Biochemist: The target is an Imm8 family immunity protein from Neisseriaceae.

Target sequence: MKMILKKIYSLDIDEPLSTYLPNEPNNFFLSVKLLVGDDYGSDAADLFDMNICTPKWLLENCSGNLFPRGFLIMESYNFNILLDCINKLLFEIEADNWEVLAEKLNKFAIWEFDNYIIKEQDS

Starting minibinder: PRRMTVEEYERLREKLQALRRAIKEGDAEAAARVLAEMTDEELELVLRFRFRFRGLSEAQRRMFDEVVAAAQ

Predicted complex (target, then binder):
């Protein structure tokens, strides 16, 4: 079973990621959403969260210490490079079932069910 | 909980973009209408999922939090 990127978008911007142009390509931050499904032709997908930014942005905007899980650090904004990075990561992840695939991806991009706790119906 | 389809997520994305626009415009009634149109599954995702819109002022963020709380 393999993971396939179905959609990628950001709620931080009003245009598609493919046409987005930051004012400074080497100084940006975006939160992106990944819709990821299997290669078995199912319509099902899970949502993963990833922050993308540049070293210059980190230097100027982060004044403390950081455990940077869920971050992709890019030298500059480039949509095709972003897609290549994500697709390479997904290609390297293999498992027999979806939950194991999703837990592996969760080390790099935050899975919608990360730390999910089943509550009684009055939640 | 069942897994949503790409199409169901795309409909949620459209609602989230409308919600973002309403918040940025200061239109709490429009924001409340968007949340009222969400399914229970969509609203559960919004409440559980770990994001906030970026680029909101303090007042806009306060309005976002209030509108979401009222939708529970």
């Amino acid at each position: 079973m393999k993971m396939i990127l179905k959609k990628i978008y950001s709620l931080d911007i009003d245009e598609p990621l493919s046409t987005y142009l930051p004012n400074e390509p080497n100084n940006f931050f975006l939160s992106v959403k990944l819709l990821v499904g299997d290669d078995y032709g199912s319509d099902a997908a899970d949502l993963f969260d990833m922050n993308i930014c540049t070293p210059k942005w980190l230097l100027e905007n982060c004044s403390g210490n950081l455990f940077p899980r869920g971050f992709l650090i890019m030298e500059s904004y480039n949509f095709n490079i972003l897609l290549d990075c994500i697709n390479k990561l997904l290609f390297e992840i293999e498992a027999d079932n979806w939950e194991v695939l999703a837990e592996k991806l969760n080390k790099f991009a935050i899975w919608e069910f990360d730390n999910y706790i089943i509550k009684e119906q009055d939640s | 909980p069942r897994r949503m389809t790409v199409e169901e997520y795309e409909r949620l994305r459209e609602k989230l973009q409308a919600l973002r626009r309403a918040i940025k415009e200061g239109d709490a009634e429009a924001a409340a209408r968007v949340l009222a149109e969400m399914t229970d599954e969509e609203l559960e995702l919004v409440l559980r999922f770990r994001f906030r819109f970026r680029g909101l002022s303090e007042a806009q963020r306060r309005m976002f939090d209030e509108v979401v709380a009222a939708a529970q």

Structural biologist: The complexes we discuss are computer models, and every binding outcome is a prediction, not a measurement.

Biochemist: The first candidate makes the binder replacements R20→Q, L45→I, R48→K and F49→L. Does it sacrifice predicted binding strength?

Structural biologist: Yes, a great deal. In helix 1, Q20 still hydrogen-bonds to the backbone of the target's L11 but lacks arginine's salt bridge to D14. In helix 3, the original residues all meet the target's E112, with R48 forming a salt bridge and F49 also covering K33, L47 and D49. Their replacements hardly reach the target. Losing that patch probably matters, though the blame can't be divided.

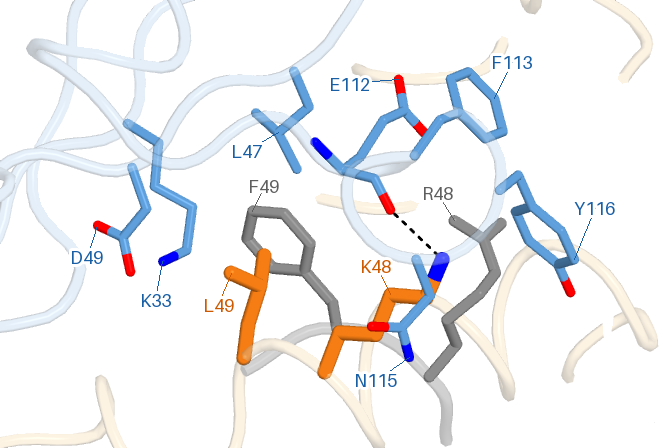
Binder F49→L and R48→K near target L47, E112 and Y116, with old side chains gray, new ones orange and target residues blue. Throughout, dashed lines are the polar contacts of just the one model drawn; some don't hold up in repeat predictions, and the text doesn't count them.

Biochemist: What is the expected affinity change for R3→F?

Structural biologist: A large decrease. R3, in the binder's opening loop, lies against the target's A44 and W98 and pairs with D46. Phenylalanine has no charge to offer D46 and moves to the target's E112 and F113, where binder R48 loses its salt bridge and packing. It seems to disturb two sites at once.

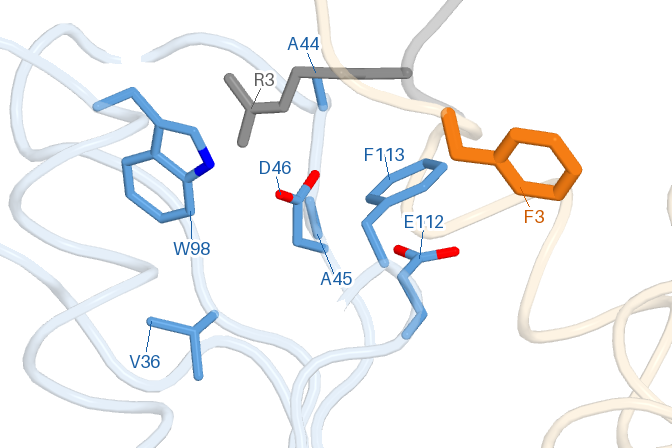
Binder R3→F with target D46, W98, E112 and F113.

Biochemist: Judge P1→F, L16→F, R48→Y and R50→F together: does predicted binding drop?

Structural biologist: Yes, steeply, and the binder can't be placed reliably. Originally P1 meets the target's Y116, L16 meets L11, and R50 has no lasting partner. Tyrosine can't reproduce R48's salt bridge to the target's E112, but that is only one possible cause.

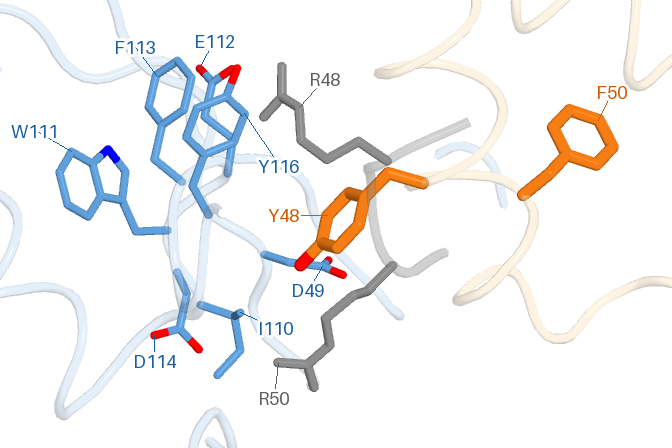
Binder R48→Y and R50→F, overlaid on the earlier pose, near target E112 and F113.

Biochemist: Do E10→F, R20→K, F49→Y and R54→H cost binding strength in the model?

Structural biologist: Yes, heavily. The original residues touch the target at K7, D14, L47 and F29 respectively, among other places. The new pose is too uncertain to show which replacement does the harm.

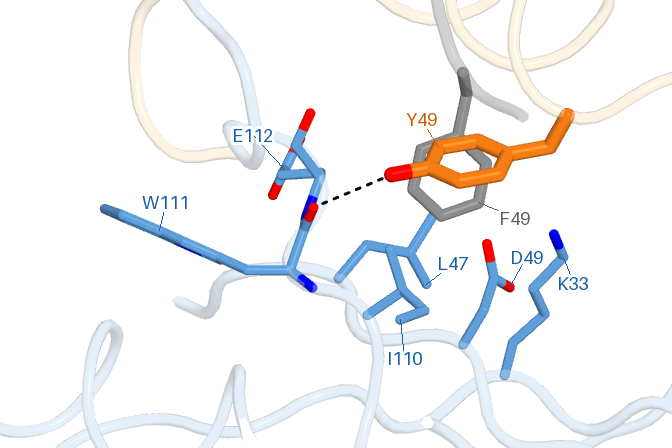
Binder F49→Y with target K33, L47, D49 and E112.

Biochemist: What affinity change is expected from R3→T, L16→V, F51→L and F53→Y?

Structural biologist: A large decrease, again without a trustworthy pose. Threonine can't supply R3's charge to the target's D46. Binder L16, F51 and F53 normally surround the target's L11, so reshaping them together may spoil that hydrophobic cluster.

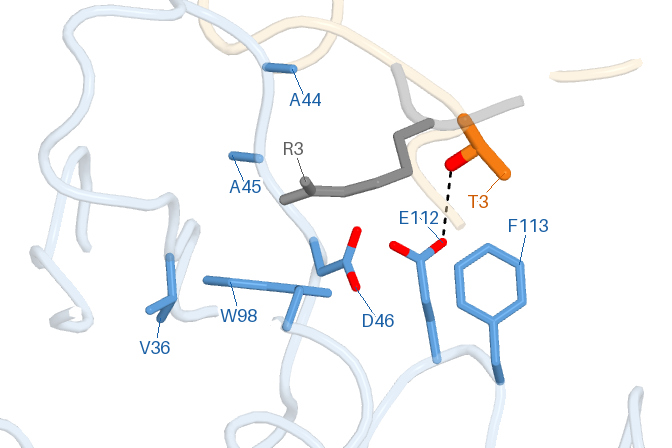
Binder R3→T with target A44, D46 and W98.

Biochemist: Judge P1→G with R20→H: does modelled binding fall?

Structural biologist: Yes, it falls. Glycine gives up proline's contact with the target's Y116. Histidine, shorter than arginine and mostly neutral, keeps the hydrogen bond to the target's L11 backbone but loses D12 and D14. Either loss could contribute.

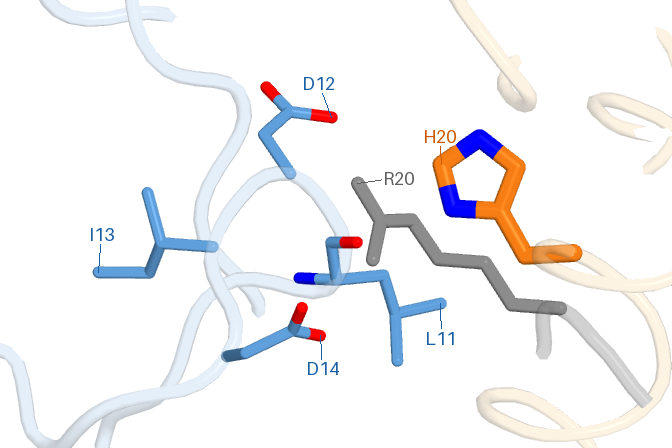
Binder R20→H with target L11, D12 and D14.

Biochemist: Does F49→W sacrifice predicted strength?

Structural biologist: No, strength is about preserved. The larger ring still rests on the target's K33 and L47, though it leaves D49 and E112. The position apparently has some latitude, but with no gain we keep the starting design.

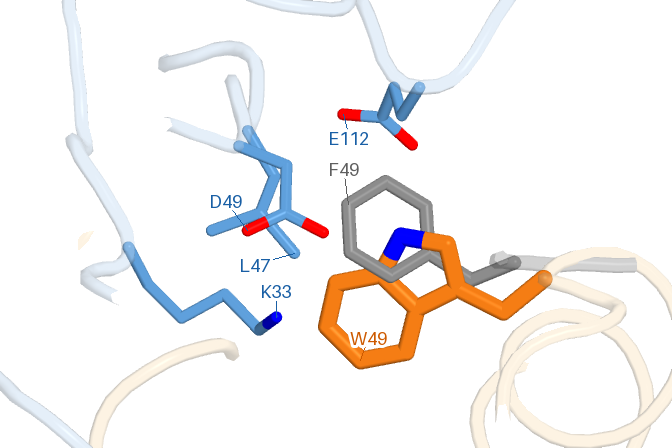
Binder F49→W with target K33, L47, D49 and E112.

Biochemist: What is the expected affinity change for E10→M with R50→Q?

Structural biologist: An increase, so this becomes the working design. M10 retains glutamate's contact with the target's K7 and adds its Y9, while binder Q17 gains a hydrogen bond to the target's I13 backbone. A flexible, nonpolar side chain plausibly suits that aromatic ring and lysine's hydrocarbon stem. Loop position 50 has no stable contact before or after, but could share the credit.

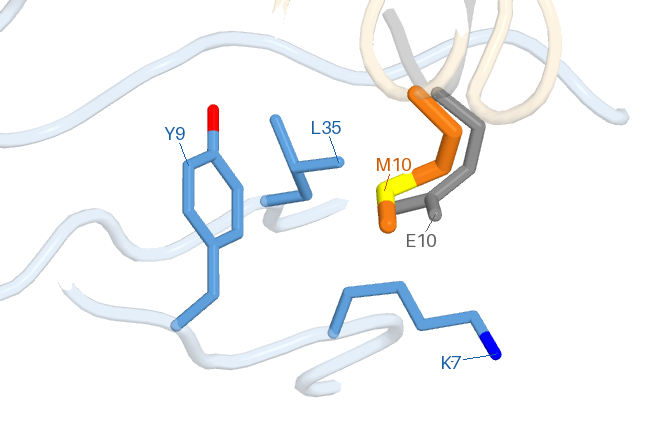
Binder E10→M with target K7, Y9 and L35.

Biochemist: Judge R2→I: does predicted binding drop?

Structural biologist: Yes, it drops. R2, in the opening loop, has no regular partner, and isoleucine only grazes the target's F113. Binder F49 even picks up the target's K33, so the contacts don't explain the decline.

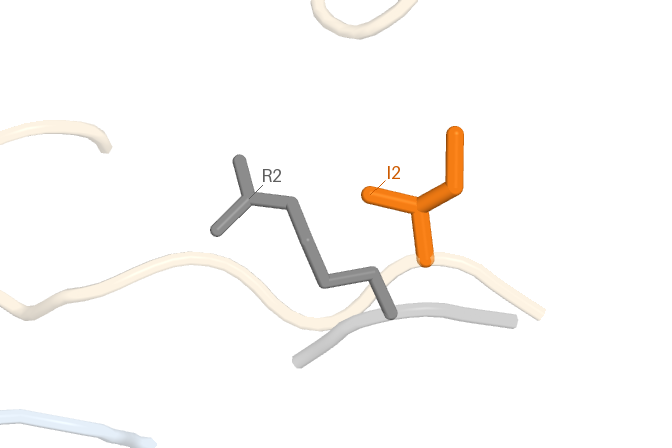
Binder R2→I, with no target residue close enough to draw.

Biochemist: Does L16→I give up binding strength in the prediction?

Structural biologist: Yes, a lot. Both isomers touch the target's L11, but binder F53 now loses L11, F51 loses L47 and R48 loses F113. Isoleucine branches nearer the backbone, which may shift helix 1 and unsettle the surrounding packing.

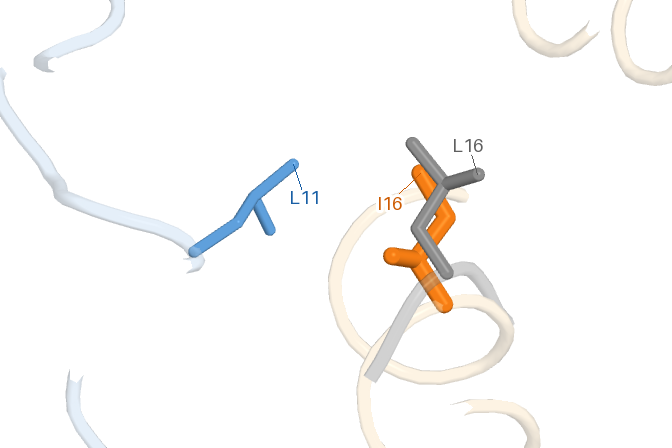
Binder L16→I with target L11.

Biochemist: What affinity change is expected for L45→P?

Structural biologist: None to speak of, so it isn't kept. In the working design, L45 only brushes the target's L47 and E112, and proline still brushes E112. Proline often strains a helix, but this spot in helix 3 seems tolerant.

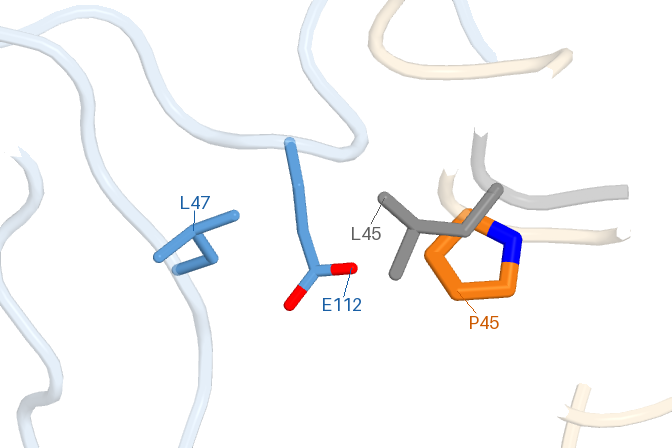
Binder L45→P with target L47 and E112.

Biochemist: Judge the binder's Y9→H: does modelled binding weaken?

Structural biologist: No, it climbs, and H9 joins the working design. Tyrosine lies against the target's L35 and L47 and hydrogen-bonds to E112. Histidine keeps L35, and instead nestles against A45 and hydrogen-bonds to its backbone. The compact polar ring may fit this strand better, even though binder Q17 loses its bond to the target's I13.

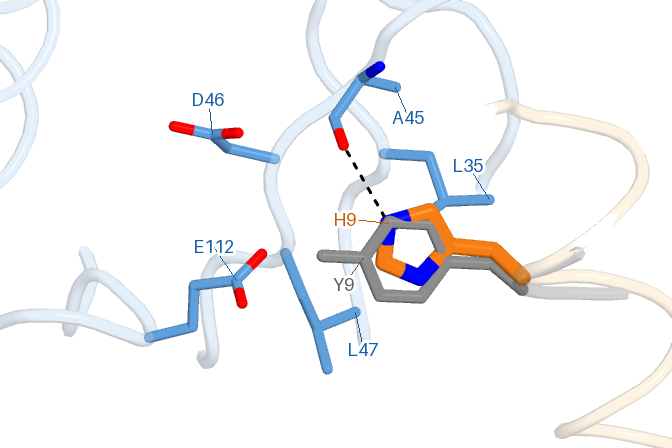
Binder Y9→H with target L35, A45, L47 and E112.

Biochemist: Does Q17→R sacrifice predicted strength?

Structural biologist: No, it stays about level, and we keep Q17. Glutamine leans on the target's L11, whereas arginine bonds to the I13 and D14 backbone and forms a salt bridge with D14. Nearby, binder R20 loses its bond to the target's D12, perhaps offsetting the gain.

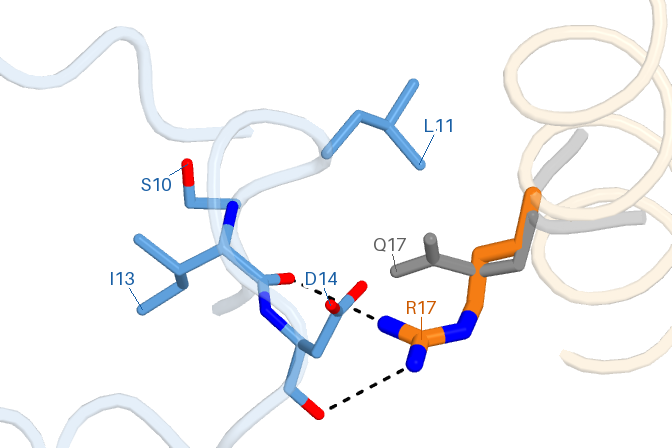
Binder Q17→R with target L11, I13 and D14.

Biochemist: What is the expected affinity change for R3→F, V6→H, R20→L and F53→V?

Structural biologist: A large decrease, with no dependable placement. The replacements remove the charges facing the target's D46 and D14, enlarge the valine against its K6 and K7, and shrink the ring on its L11. R3→F is already unfavorable alone, so we learn little about the others.

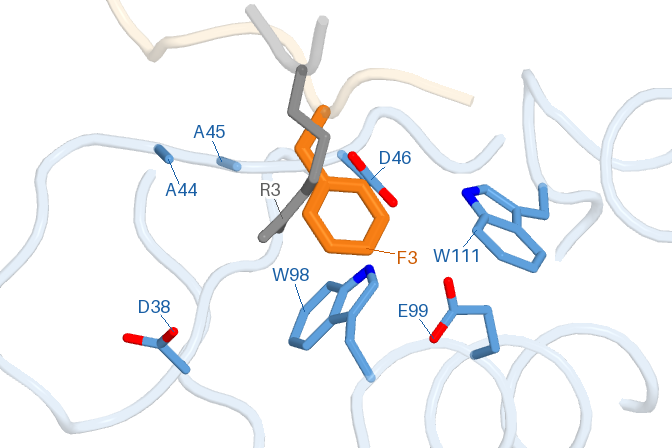
Binder R3→F with target A44, D46 and W98.

Biochemist: Judge R20→K by itself: does predicted binding drop?

Structural biologist: No, it holds steady. Lysine keeps the salt bridge to the target's D14 and the bond to the L11 backbone, so arginine's extra bond to D12 looks dispensable. The working design is unchanged.

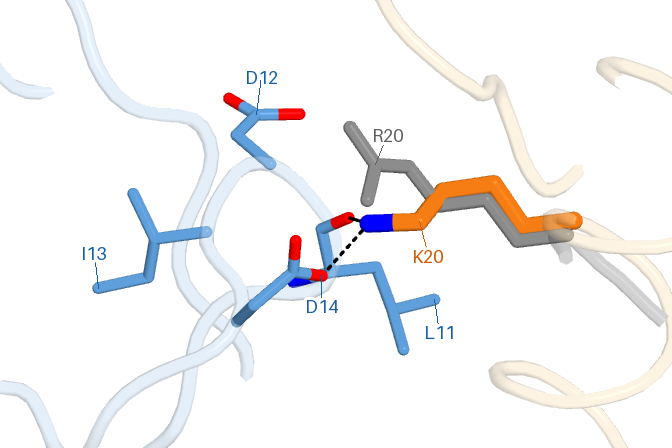
Binder R20→K with target L11, D12 and D14.

Biochemist: Does H9→R sacrifice modelled strength?

Structural biologist: Yes, strength is lost. Arginine keeps the target's L35 and the A45 backbone bond, and adds a salt bridge to E112, while binder Q17 regains I13. But binder R48 loses its own bridge to E112, and F49 comes away from the target's L47 and D49. The arginines may be competing for one acid.

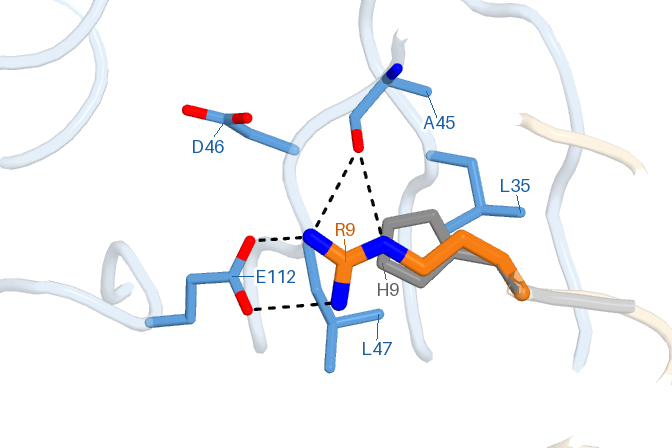
Binder H9→R with target L35, A45, L47 and E112.

Biochemist: What affinity change is expected from Q17→M, R20→K, L35→F and F49→K?

Structural biologist: An increase, and all are carried forward. F49 lies across the target's L47, D49, W111 and E112. Lysine stays against E112, forms a salt bridge with D49 and hydrogen-bonds to the I110 backbone, plausibly a better match for this acidic patch. M17 keeps the contact with the target's L11, and K20 holds only that residue's backbone. Binder position 35, in helix 2, stays clear of the interface, while F51 and F53 lose some packing. No single replacement can claim the gain.

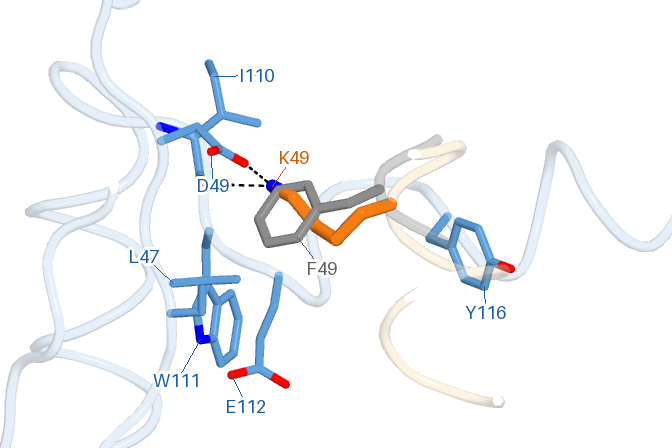
Binder F49→K with target D49, I110 and E112.

Biochemist: Judge R13→A: does predicted binding drop?

Structural biologist: No, it barely moves, and R13 stays. Alanine still touches the target's Y9, suggesting that arginine's charged tip adds little, although binder V6 slips off the target's K7.

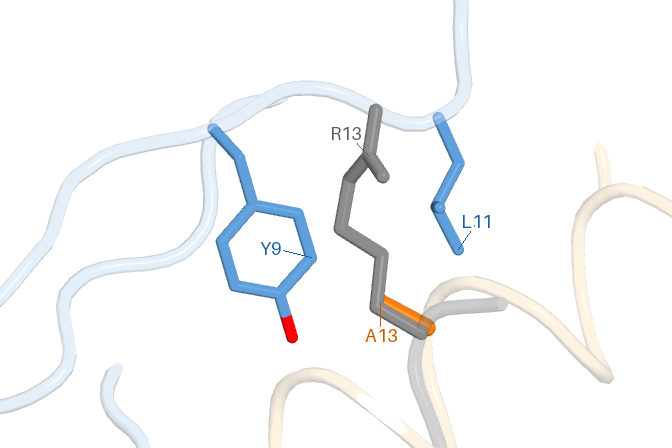
Binder R13→A with target Y9 and L11.

Biochemist: Which design is best overall?

Structural biologist: The one carrying Y9→H, E10→M, Q17→M, R20→K, L35→F, F49→K and R50→Q. It is predicted to bind far better than the start, with a confidently modelled interface.

Its sequence: PRRMTVEEHMRLREKLMALKRAIKEGDAEAAARVFAEMTDEELELVLRKQFRFRGLSEAQRRMFDEVVAAAQ

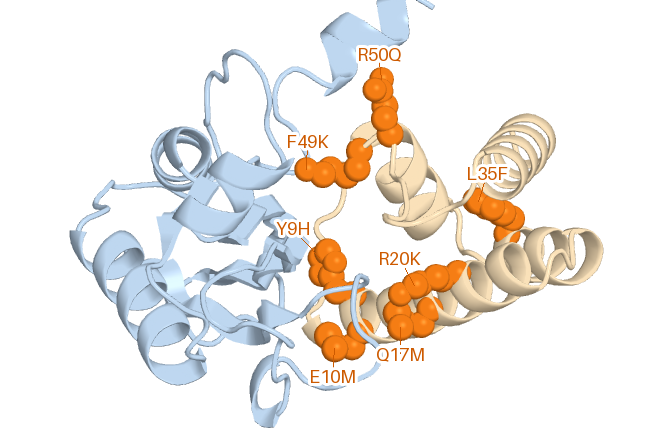
The whole final complex, with the target pale blue, the binder pale orange and side chains that differ from the start as orange spheres.

Biochemist: What does this target want from a binder?

Structural biologist: The predictions favor positive side chains facing its acids: R3 at the target's D46, R48 at E112 and, less certainly, K49 at D49. Binder M4 and V6 hold the target's A45 and D43 through backbone hydrogen bonds, beside a compact, polar H9.

They also favor nonpolar cover, with M10 at the target's K7 and Y9, and L16, M17 and F51 around its L11. Binder position 20 accepts arginine or lysine, and positions 13 and 45 look forgiving.

They disfavor phenylalanine or similar loss of charge at binder position 3, isoleucine at 2 or 16, and arginine at 9. An added salt bridge is no assurance of better predicted binding when neighboring residues lose their partners.